# Reading an antibody interface on a GIY-YIG protein

The target was a GIY-YIG domain-containing protein from Rhodobacterales, possibly one domain of a longer chain. Its site comprised helical surface and a short loop, rich in basic residues and tryptophan, with a neighbouring strand. The binder was an antibody Fv, with VH and VL each numbered sequentially.

Target sequence: MSIYHLVIRSSQNCDMTHFVYIMASRPNGAIYIGRTRDLHSRVQHHRDGRSVHTAKYKIKTLVWFETHDDFDTSLRRERAIKRWRRAWKNQLIHTANPHWQDITIHIPV

Starting binder: VH: QVQLVQSGAEVKKPGASVKVSCKASGYTFTKYSIHWVRQAPGQGLEWMGETIIVFGTTTYNEKFKGKATMTRDTSTSTAYMELSSLRSEDTAVYYCTIEDPDIAVLTYWGQGTLVTVSS VL: DIVMTQTPLSLSVTPGQPASISCRSSQSLLDDGEFNNLEWYLQKPGQSPKLLIYKASNRFSGVPDRFSGSGSGTGFTLKISRVEAEDVGVYYCFQGRKYPYTFGGGTKLEIK

Structure prediction before any mutation:
């Protein structure tokens, strides 16, 4: 990584929020696990059917997310959750959102 | 090394209860799930239920709801299964297992506890 | 419930020869598009079951490389390339995709 890239990344550190999130088709339905720095935009991308997988399985509802301070932490968390069997993923969602409601309104600005 | 040591064999009369313990060592108890599996004499394996310790939730195979009660003591890294209203068909070996979520659902197995129910 | 069907029910194999055990599930075991939640266990005589294969094809630590797993969706195979005397026991497949979790009926492996 060049010194120029390091300077640019340093000047933006205060605004760097990383999201790990779960979209669902319905309660206990098909799910998608992702990571992004712009969750509002990413949710809209899924809703517009611009992702092949989530369009195919009608996965359009944001049901869970978590914020992280840096890329590496968010990447490790996303990878760990993706390795879990479905019952663990369901419990993660259920703990904060027992009815699998759309929580897009709760995304921090 | 992960080790699971279960309590010793039990002989019980019909109508009694039994509580089987499963002490775990060599891992972080709160990161995993504990499962219980039974094997009746000469038979295959049956999944009875689990406790996902990090979420504090217990899920039973419906076949064993009301028969089995699964609990834990985090301070001693010990899981328990109580079987109530014992009948002769509850005679079996009962295994506890530990899930490593990065490996398998039933990654590590205890040695088993034989529970015999006879009049 | 997901029904797990193993075939054959028993095998009698000459030492050094290959063995193959099949497991079929009544529903797909592909977990959220990431992996097949299918495991293989061996219960040697007088012992508790031990993990052999997880996520359909990954060998657990300490399992000899003569064991291999394959398959996806609803059809899975455990292969032993060269059977040894220590491989005797009952083999079970297991699914962790949907509650209640279920085992196959078992396959007994014996030496001829």
């Amino acid at each position: 990584m060049s010194i120029y890239h390091l300077v640019i990344r340093s000047s933006q550190n205060c605004d760097m929020t990383h999201f790990v999130y779960i979209m669902a088709s319905r309660p206990n339905g098909a799910i998608y696990i992702g990571r992004t720095r712009d969750l509002h935009s990413r949710v809209q991308h899924h809703r517009d059917g611009r992702s092949v997988h989530t369009a195919k399985y009608k996965i359009k509802t944001l049901v869970w997310f978590e914020t992280h301070d840096d890329f590496d932490t968010s990447l490790r968390r996303e990878r760990a959750i993706k390795r879990w069997r479905r019952a663990w993923k369901n419990q993660l969602i259920h703990t904060a959102n027992p009815h699998w409601q759309d929580i897009t309104i709760h995304i921090p600005v | 090394q992960v080790q699971l040591v279960q309590s010793g064999a039990e002989v019980k009369k019909p109508g009694a209860s039994v509580k089987v313990s499963c002490k775990a060592s060599g891992y972080t108890f709160t990161k995993y799930s504990i499962h219980w599996v039974r094997q009746a004499p000469g038979q295959g394996l049956e999944w009875m239920g689990e406790t996902i310790i990090v979420f504090g939730t217990t899920t039973y195979n419906e076949k064993f709801k009301g028969k089995a009660t699964m609990t834990r003591d985090t301070s001693t890294s010990t899981a328990y299964m109580e079987l109530s209203s014992l009948r002769s068909e509850d005679t079996a070996v009962y295994y506890c297992t530990i899930e490593d979520p990065d490996i398998a659902v039933l990654t590590y197995w205890g040695q088993g506890t034989l529970v015999t129910v006879s009049s | 419930d997901i029904v797990m069907t193993q075939t054959p029910l028993s095998l009698s194999v000459t030492p050094g020869q290959p063995a193959s055990i099949s497991c079929r599930s009544s529903q797909s075991l592909l977990d959220d598009g990431e992996f097949n939640n299918l495991e293989w266990y061996l219960q040697k005589p007088g012992q508790s079951p031990k993990l052999l294969i997880y996520k359909a094809s990954n060998r657990f630590s300490g399992v000899p490389d003569r064991f291999s797993g394959s398959g996806s969706g609803t059809g899975f195979t455990l292969k032993i390339s060269r059977v040894e005397a220590e491989d005797v026991g009952v083999y079970y497949c297991f699914q962790g995709r949907k509650y209640p979790y279920t085992f196959g009926g078992g396959t007994k492996l014996e030496i001829k």

All structures and binding outcomes here were computed predictions, with no measured affinities behind them.

In the starting model, VH CDR-H2 lay against target W88, Q91 and L92. VH E50 and E99 formed salt bridges with target R85, VH D102 with R83, and VL D32 with R86 and K89. Each trial was built on the current lead and compared with it.

## 1. VH T57S/D102Q

Making VH T57S/D102Q raised predicted binding. In CDR-H2, serine kept threonine's contact with target Q91. In CDR-H3, glutamine exchanged the salt bridge to target R83 for a hydrogen bond and packed against A80. Target R85 lost VH E50 but gained a salt bridge from VL E39 and a hydrogen bond from the VH A104 backbone. Neither replacement could be credited alone, and the pair became the current lead.

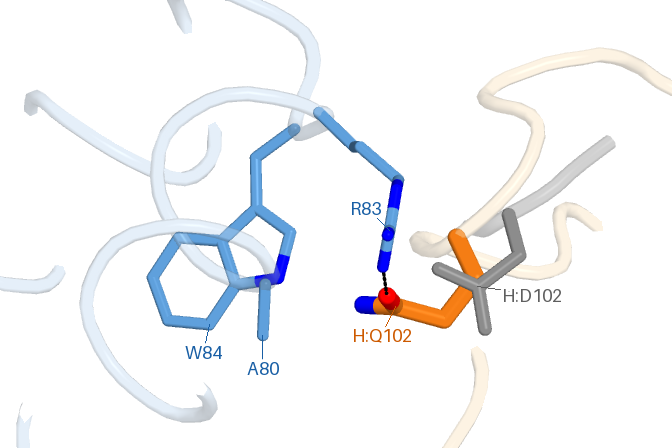
VH D102Q near target A80, R83 and W84, with the old side chain gray, the new one orange and target residues blue. Here and below, any dashes link polar atoms that lie close in one sampled model; the text follows the consensus of the predictions, so the two can differ.

## 2. VH Y32I

Computed against the current lead, VH Y32I was strongly negative for binding. This CDR-H1 tyrosine had only grazed target W88, yet the isoleucine variant could not be placed reliably. So marginal a contact did not explain the loss; the ring may have supported the loop's shape.

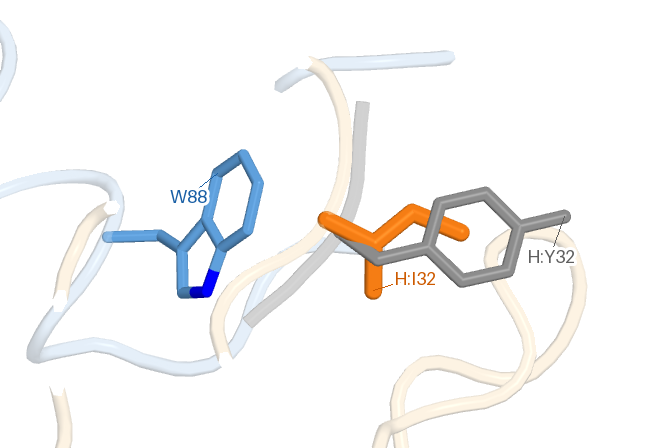
VH Y32I near target W88, with the variant laid onto the earlier design's pose.

## 3. VL F94V

The VL F94V variant's predicted grip was much looser. The CDR-L3 phenylalanine had brushed target R85, while valine made no lasting contact. VH A104 also lost its backbone hydrogen bond to R85, and VH F55 left target W84. The bulky ring perhaps held neighbouring loops in position.

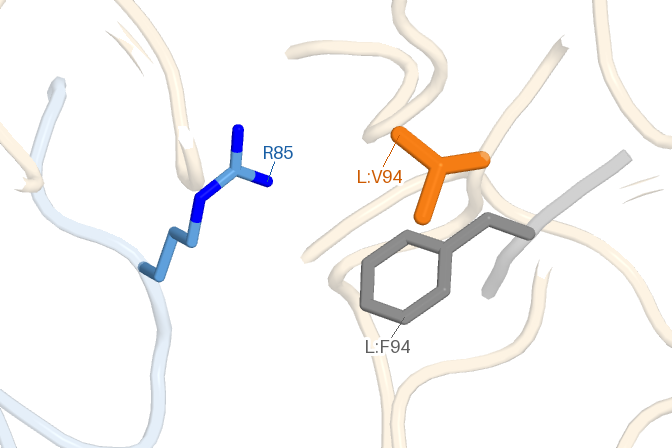
VL F94V beside target R85.

## 4. VL F35Y

With VL F35Y, the current lead remained by far the better predicted binder. This CDR-L1 phenylalanine had lightly touched target K82, and tyrosine left the binding arrangement uncertain. The added hydroxyl may have lacked room or a polar partner, though the contacts did not show why.

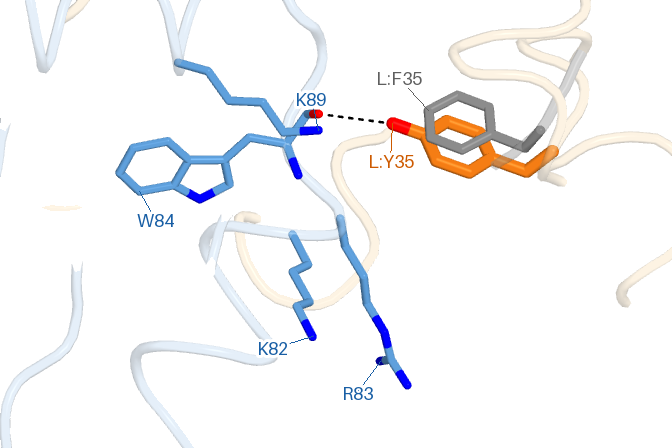
VL F35Y near target K82, R83, W84 and K89.

## 5. VL N37W

Introducing VL N37W left predicted binding about level. The CDR-L1 asparagine had scarcely reached target R85, whereas tryptophan packed against both W84 and R85. The extra contact brought no clear benefit, perhaps because fitting the large ring carried its own cost. The lead kept asparagine.

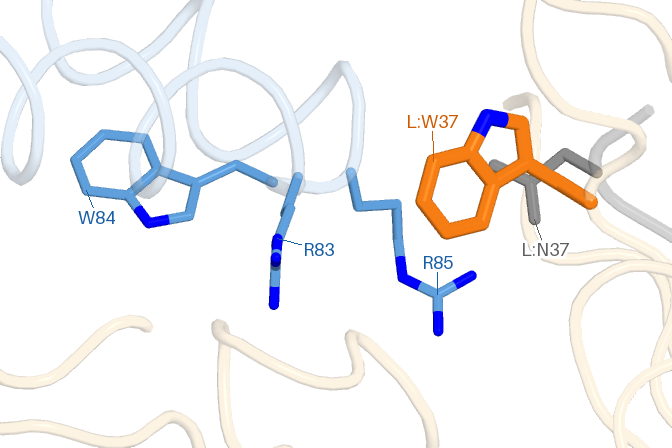
VL N37W near target R83, W84 and R85.

## 6. VH S57T and VL Y99P

VH S57T with VL Y99P was computed to be strongly negative for binding. The restored threonine only skimmed target Q91, and proline lost the CDR-L3 tyrosine's packing on A87. VH V54 and F55 left target W88, despite new VL contacts at K82 and R83. Proline, which removes the aromatic ring and constrains the backbone, was the likelier cause, but was not tested alone.

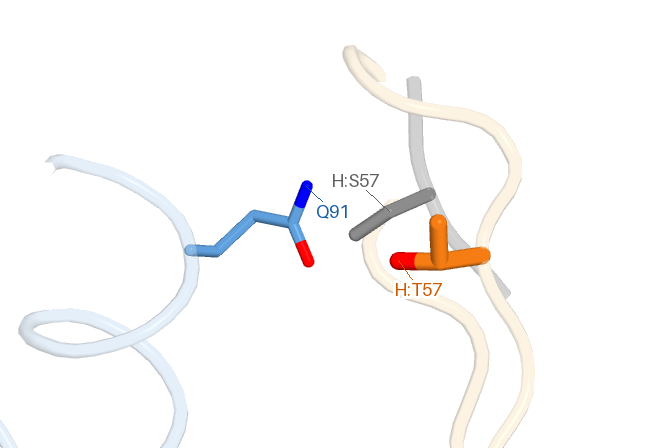
VH S57T beside target Q91.

## 7. VH E99Y and VL Y101W

The variant carrying VH E99Y and VL Y101W had a far weaker predicted grip. The CDR-H3 glutamate had formed a salt bridge with target R85 and a hydrogen bond with W88, while the CDR-L3 tyrosine packed against R85. No dependable complex emerged. Removing a countercharge and adding bulk around the same arginine could each have hurt.

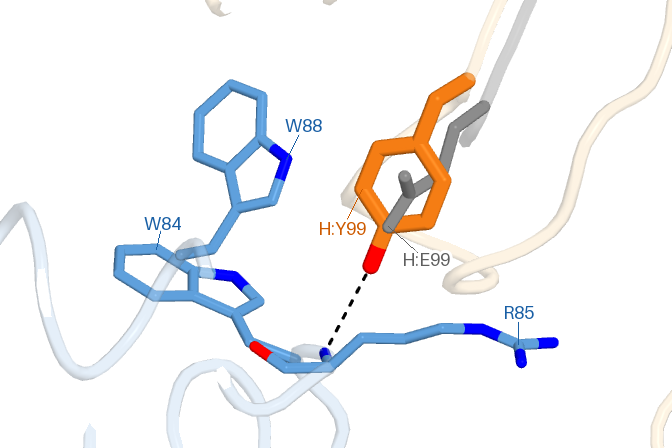
VH E99Y near target W84, R85 and W88.

## 8. VH E99Q/Q102W

Against VH E99Q/Q102W, the current lead was predicted to bind much better. Glutamine preserved VH E99's size but not the charge that paired with target R85. Tryptophan displaced the glutamine that had contacted target A80 and R83. The variant again lacked a reliable placement. Both trials removing VH E99 suggested a need for its charge, although each included a second replacement.

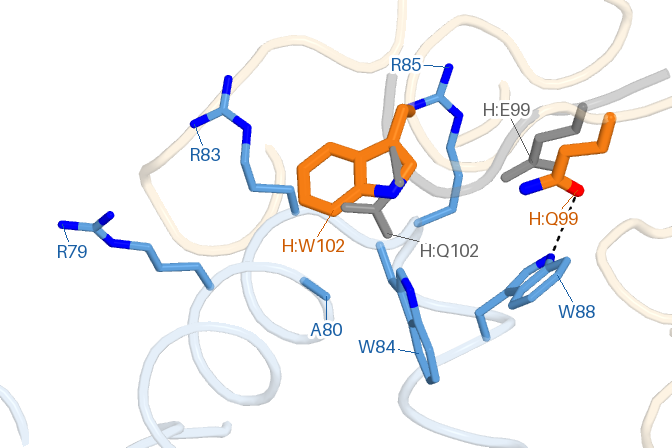
VH E99Q/Q102W near target R79, A80, R83, W84, R85 and W88.

## 9. VH I52W/L106F

Making VH I52W/L106F lowered predicted binding. The CDR-H2 tryptophan extended isoleucine's contact with target W88 to A87 and Q91, while the CDR-H3 phenylalanine lost leucine's faint contact with R85. VH S33 lost its hydrogen bond to W88, and VH V54 its packing there. The larger ring may have displaced well-fitted neighbours, although either replacement could have contributed.

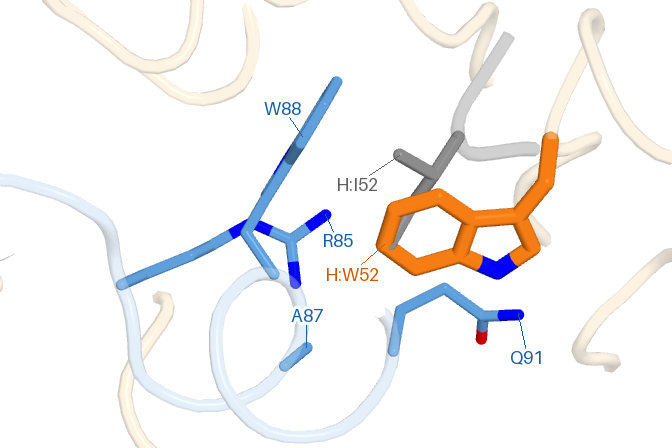
VH I52W near target R85, A87, W88 and Q91.

## 10. VH Y32W and VL F35Y

Computed together, VH Y32W and VL F35Y were strongly negative for binding. The original rings had only brushed target W88 and K82, respectively, and the variant could not be positioned with confidence. Because VL F35Y had done this alone, the trial said little about tryptophan at VH 32.

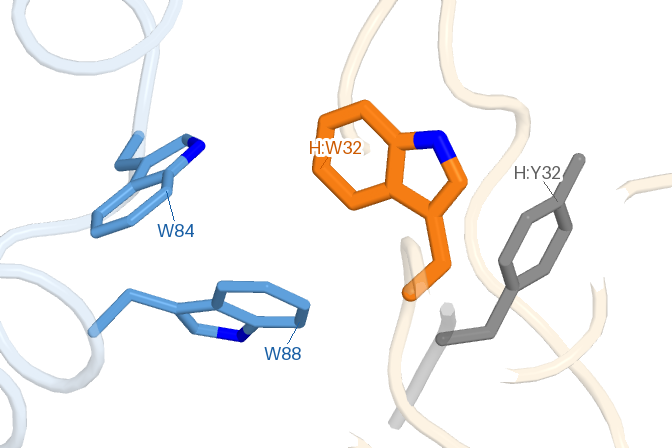
VH Y32W near target W84 and W88.

## 11. VL G33S

The VL G33S variant's predicted grip was tighter. The CDR-L1 glycine had made no consistent contact, but serine packed against target K82. Neighbouring VL D32 gained packing on target I31 and K89, while VH Q102 lost its contact with A80 and held R83 through a backbone hydrogen bond. A small side chain plausibly filled a gap and steadied the loop. This variant became the current lead.

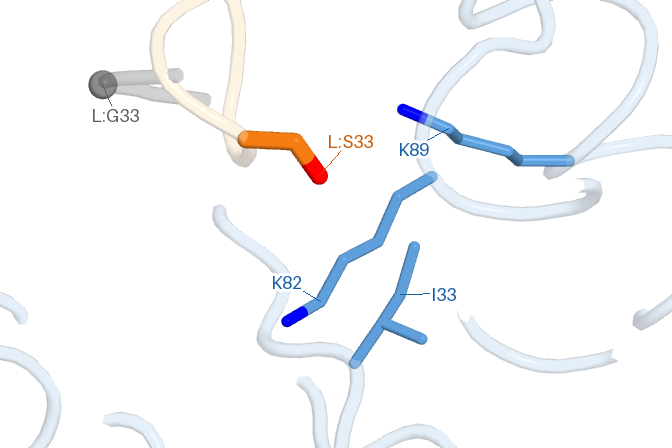
VL G33S near target I33, K82 and K89, with the old binder laid onto the new pose.

## 12. VH S33F/F55M

With VH S33F/F55M, the current lead stayed well ahead in predicted binding. In CDR-H1, phenylalanine packed against target A87, W88 and Q91 but could not make serine's hydrogen bond to W88. In CDR-H2, methionine touched target H94 instead of W88, Q91 and L92. VH I52, V54 and S57 also lost their contacts, suggesting that the pair had pushed CDR-H2 out of place.

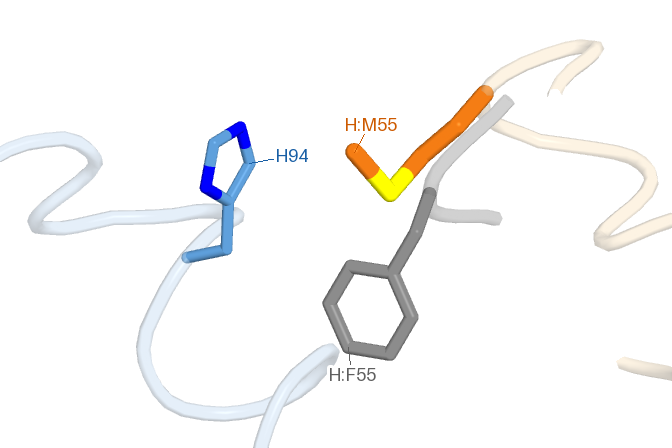
VH F55M beside target H94, with the old binder laid onto the new pose.

## 13. VH V54T/Q102D

Introducing VH V54T/Q102D left predicted binding roughly unchanged. Threonine, shaped much like valine, still packed against target W88, and aspartate restored the salt bridge to R83. Target R85 gained bonds to VH E50 and VL Y101 but lost those to VH A104 and VL E39. These exchanges may have cancelled out, and neither replacement was kept from this trial.

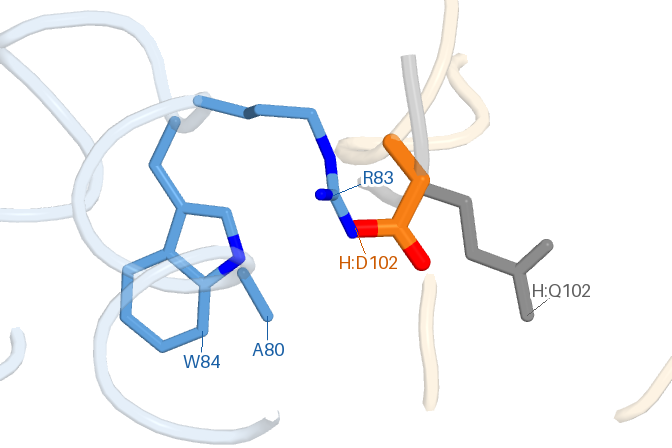
VH Q102D near target A80, R83 and W84.

## 14. VH Q102D/V105A

Computed against the current lead, VH Q102D/V105A was positive for binding. Aspartate again paired with target R83, this time with the R85 bonds preserved. Alanine, like valine, only grazed R85, and VH P101 replaced A104 against target W84. The smaller side chain may have let CDR-H3 settle, but the preceding trial also carried VH V54T, so alanine's effect was not isolated. Both replacements entered the current lead.

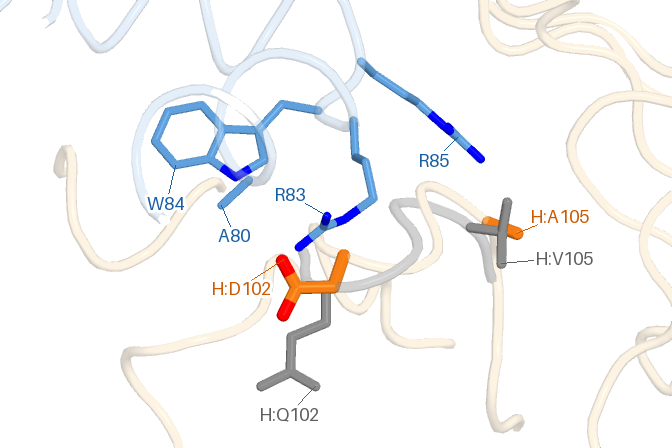
VH Q102D/V105A near target A80, R83, W84 and R85.

## 15. VH F55T/L106W

The VH F55T/L106W variant's predicted grip was looser. Phenylalanine had spanned target W84, W88, Q91 and L92, whereas threonine reached only Q91. Tryptophan at VH 106 remained as marginal to R85 as leucine, and VH D102 lost its salt bridge to R83. Losing the broad hydrophobic contact was the likelier cause, though the pairing left this unproven.

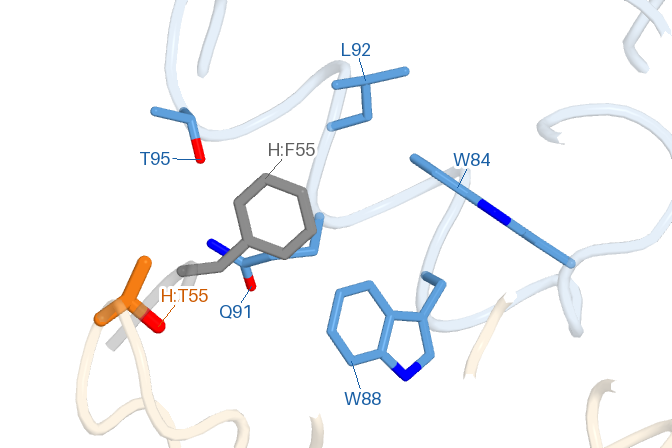
VH F55T near target W84, W88, Q91, L92 and T95.

## 16. VH A105R and VL Y99R

With VH A105R and VL Y99R, the current lead remained much the stronger predicted binder. The alanine had sat at the edge of target R85, and the tyrosine had rested on A87. No trustworthy arrangement was found for the variant. Long, positive side chains probably brought crowding and repulsion to this basic surface.

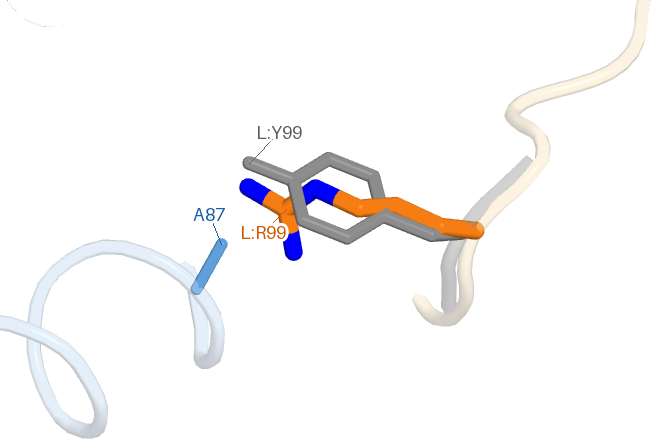
VL Y99R near target A87, with the variant laid onto the earlier design's pose.

## 17. VH S57N

Making VH S57N kept predicted binding about the same. Asparagine packed against target Q91 as serine had, suggesting that this CDR-H2 position accepted more than one small polar residue. The lead retained serine.

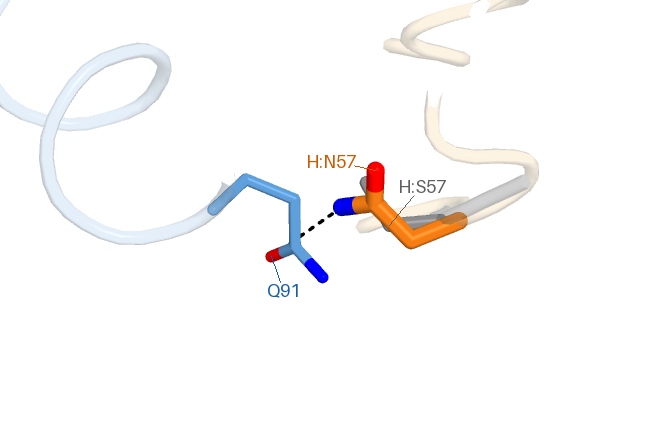
VH S57N beside target Q91.

## 18. VL S33Y/E39I

VL S33Y/E39I was computed to be strongly negative for binding. Tyrosine packed against target I33, K82 and K89 and hydrogen-bonded to the I33 backbone. Isoleucine, also in CDR-L1, lost glutamate's salt bridge to target R85. VH A104 lost its bond to R85, and VH E99 its bond to W88. Added contact at the rim apparently could not offset a disturbed centre, though the replacements' effects were not separable.

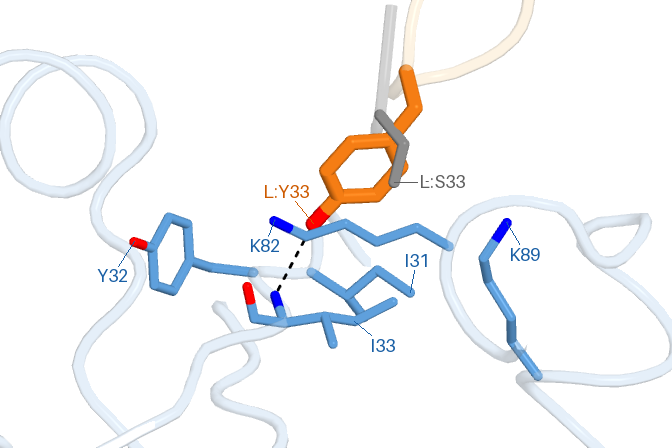
VL S33Y near target I31, Y32, I33, K82 and K89.

## The resulting design

The best design came from trial 14 and was predicted to bind far better than the start, with a confidently modelled interface. It carried VH T57S/V105A and VL G33S; VH 102 had returned to aspartate.

Final binder: VH: QVQLVQSGAEVKKPGASVKVSCKASGYTFTKYSIHWVRQAPGQGLEWMGETIIVFGSTTYNEKFKGKATMTRDTSTSTAYMELSSLRSEDTAVYYCTIEDPDIAALTYWGQGTLVTVSS VL: DIVMTQTPLSLSVTPGQPASISCRSSQSLLDDSEFNNLEWYLQKPGQSPKLLIYKASNRFSGVPDRFSGSGSGTGFTLKISRVEAEDVGVYYCFQGRKYPYTFGGGTKLEIK

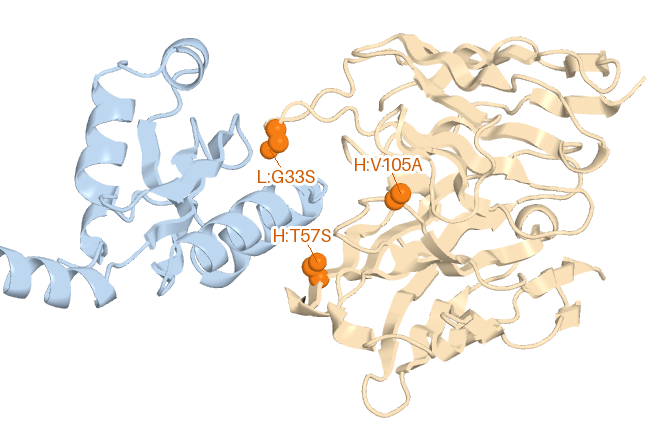
The final complex, with the target pale blue, the binder pale orange and side chains differing from the start as orange spheres.

## What this target wants

The predictions favored an interface centred on target R85 and W88. Around R85, they favored acidic VH E99 and VL E39, the VH A104 backbone and aromatic VL Y101. Around W88, they favored a small hydrogen-bonding residue at VH 33, compact side chains at VH 52 and 54, and phenylalanine at VH 55, which also reached W84, Q91 and L92.

At the edges, the best model paired VH D102 with target R83, and VL D31 and D32 with K89, while VL Y99 covered A87. Small residues suited VL 33, VH 57 and possibly VH 105.

The predictions argued against replacing VH Y32 with isoleucine, VL F94 with valine or VL F35 with tyrosine, however slight their contacts looked. Paired replacements also cautioned against removing the acids near R85, adding arginines and crowding W88. Bulky replacements often gained contacts, but no variant carrying one improved predicted binding.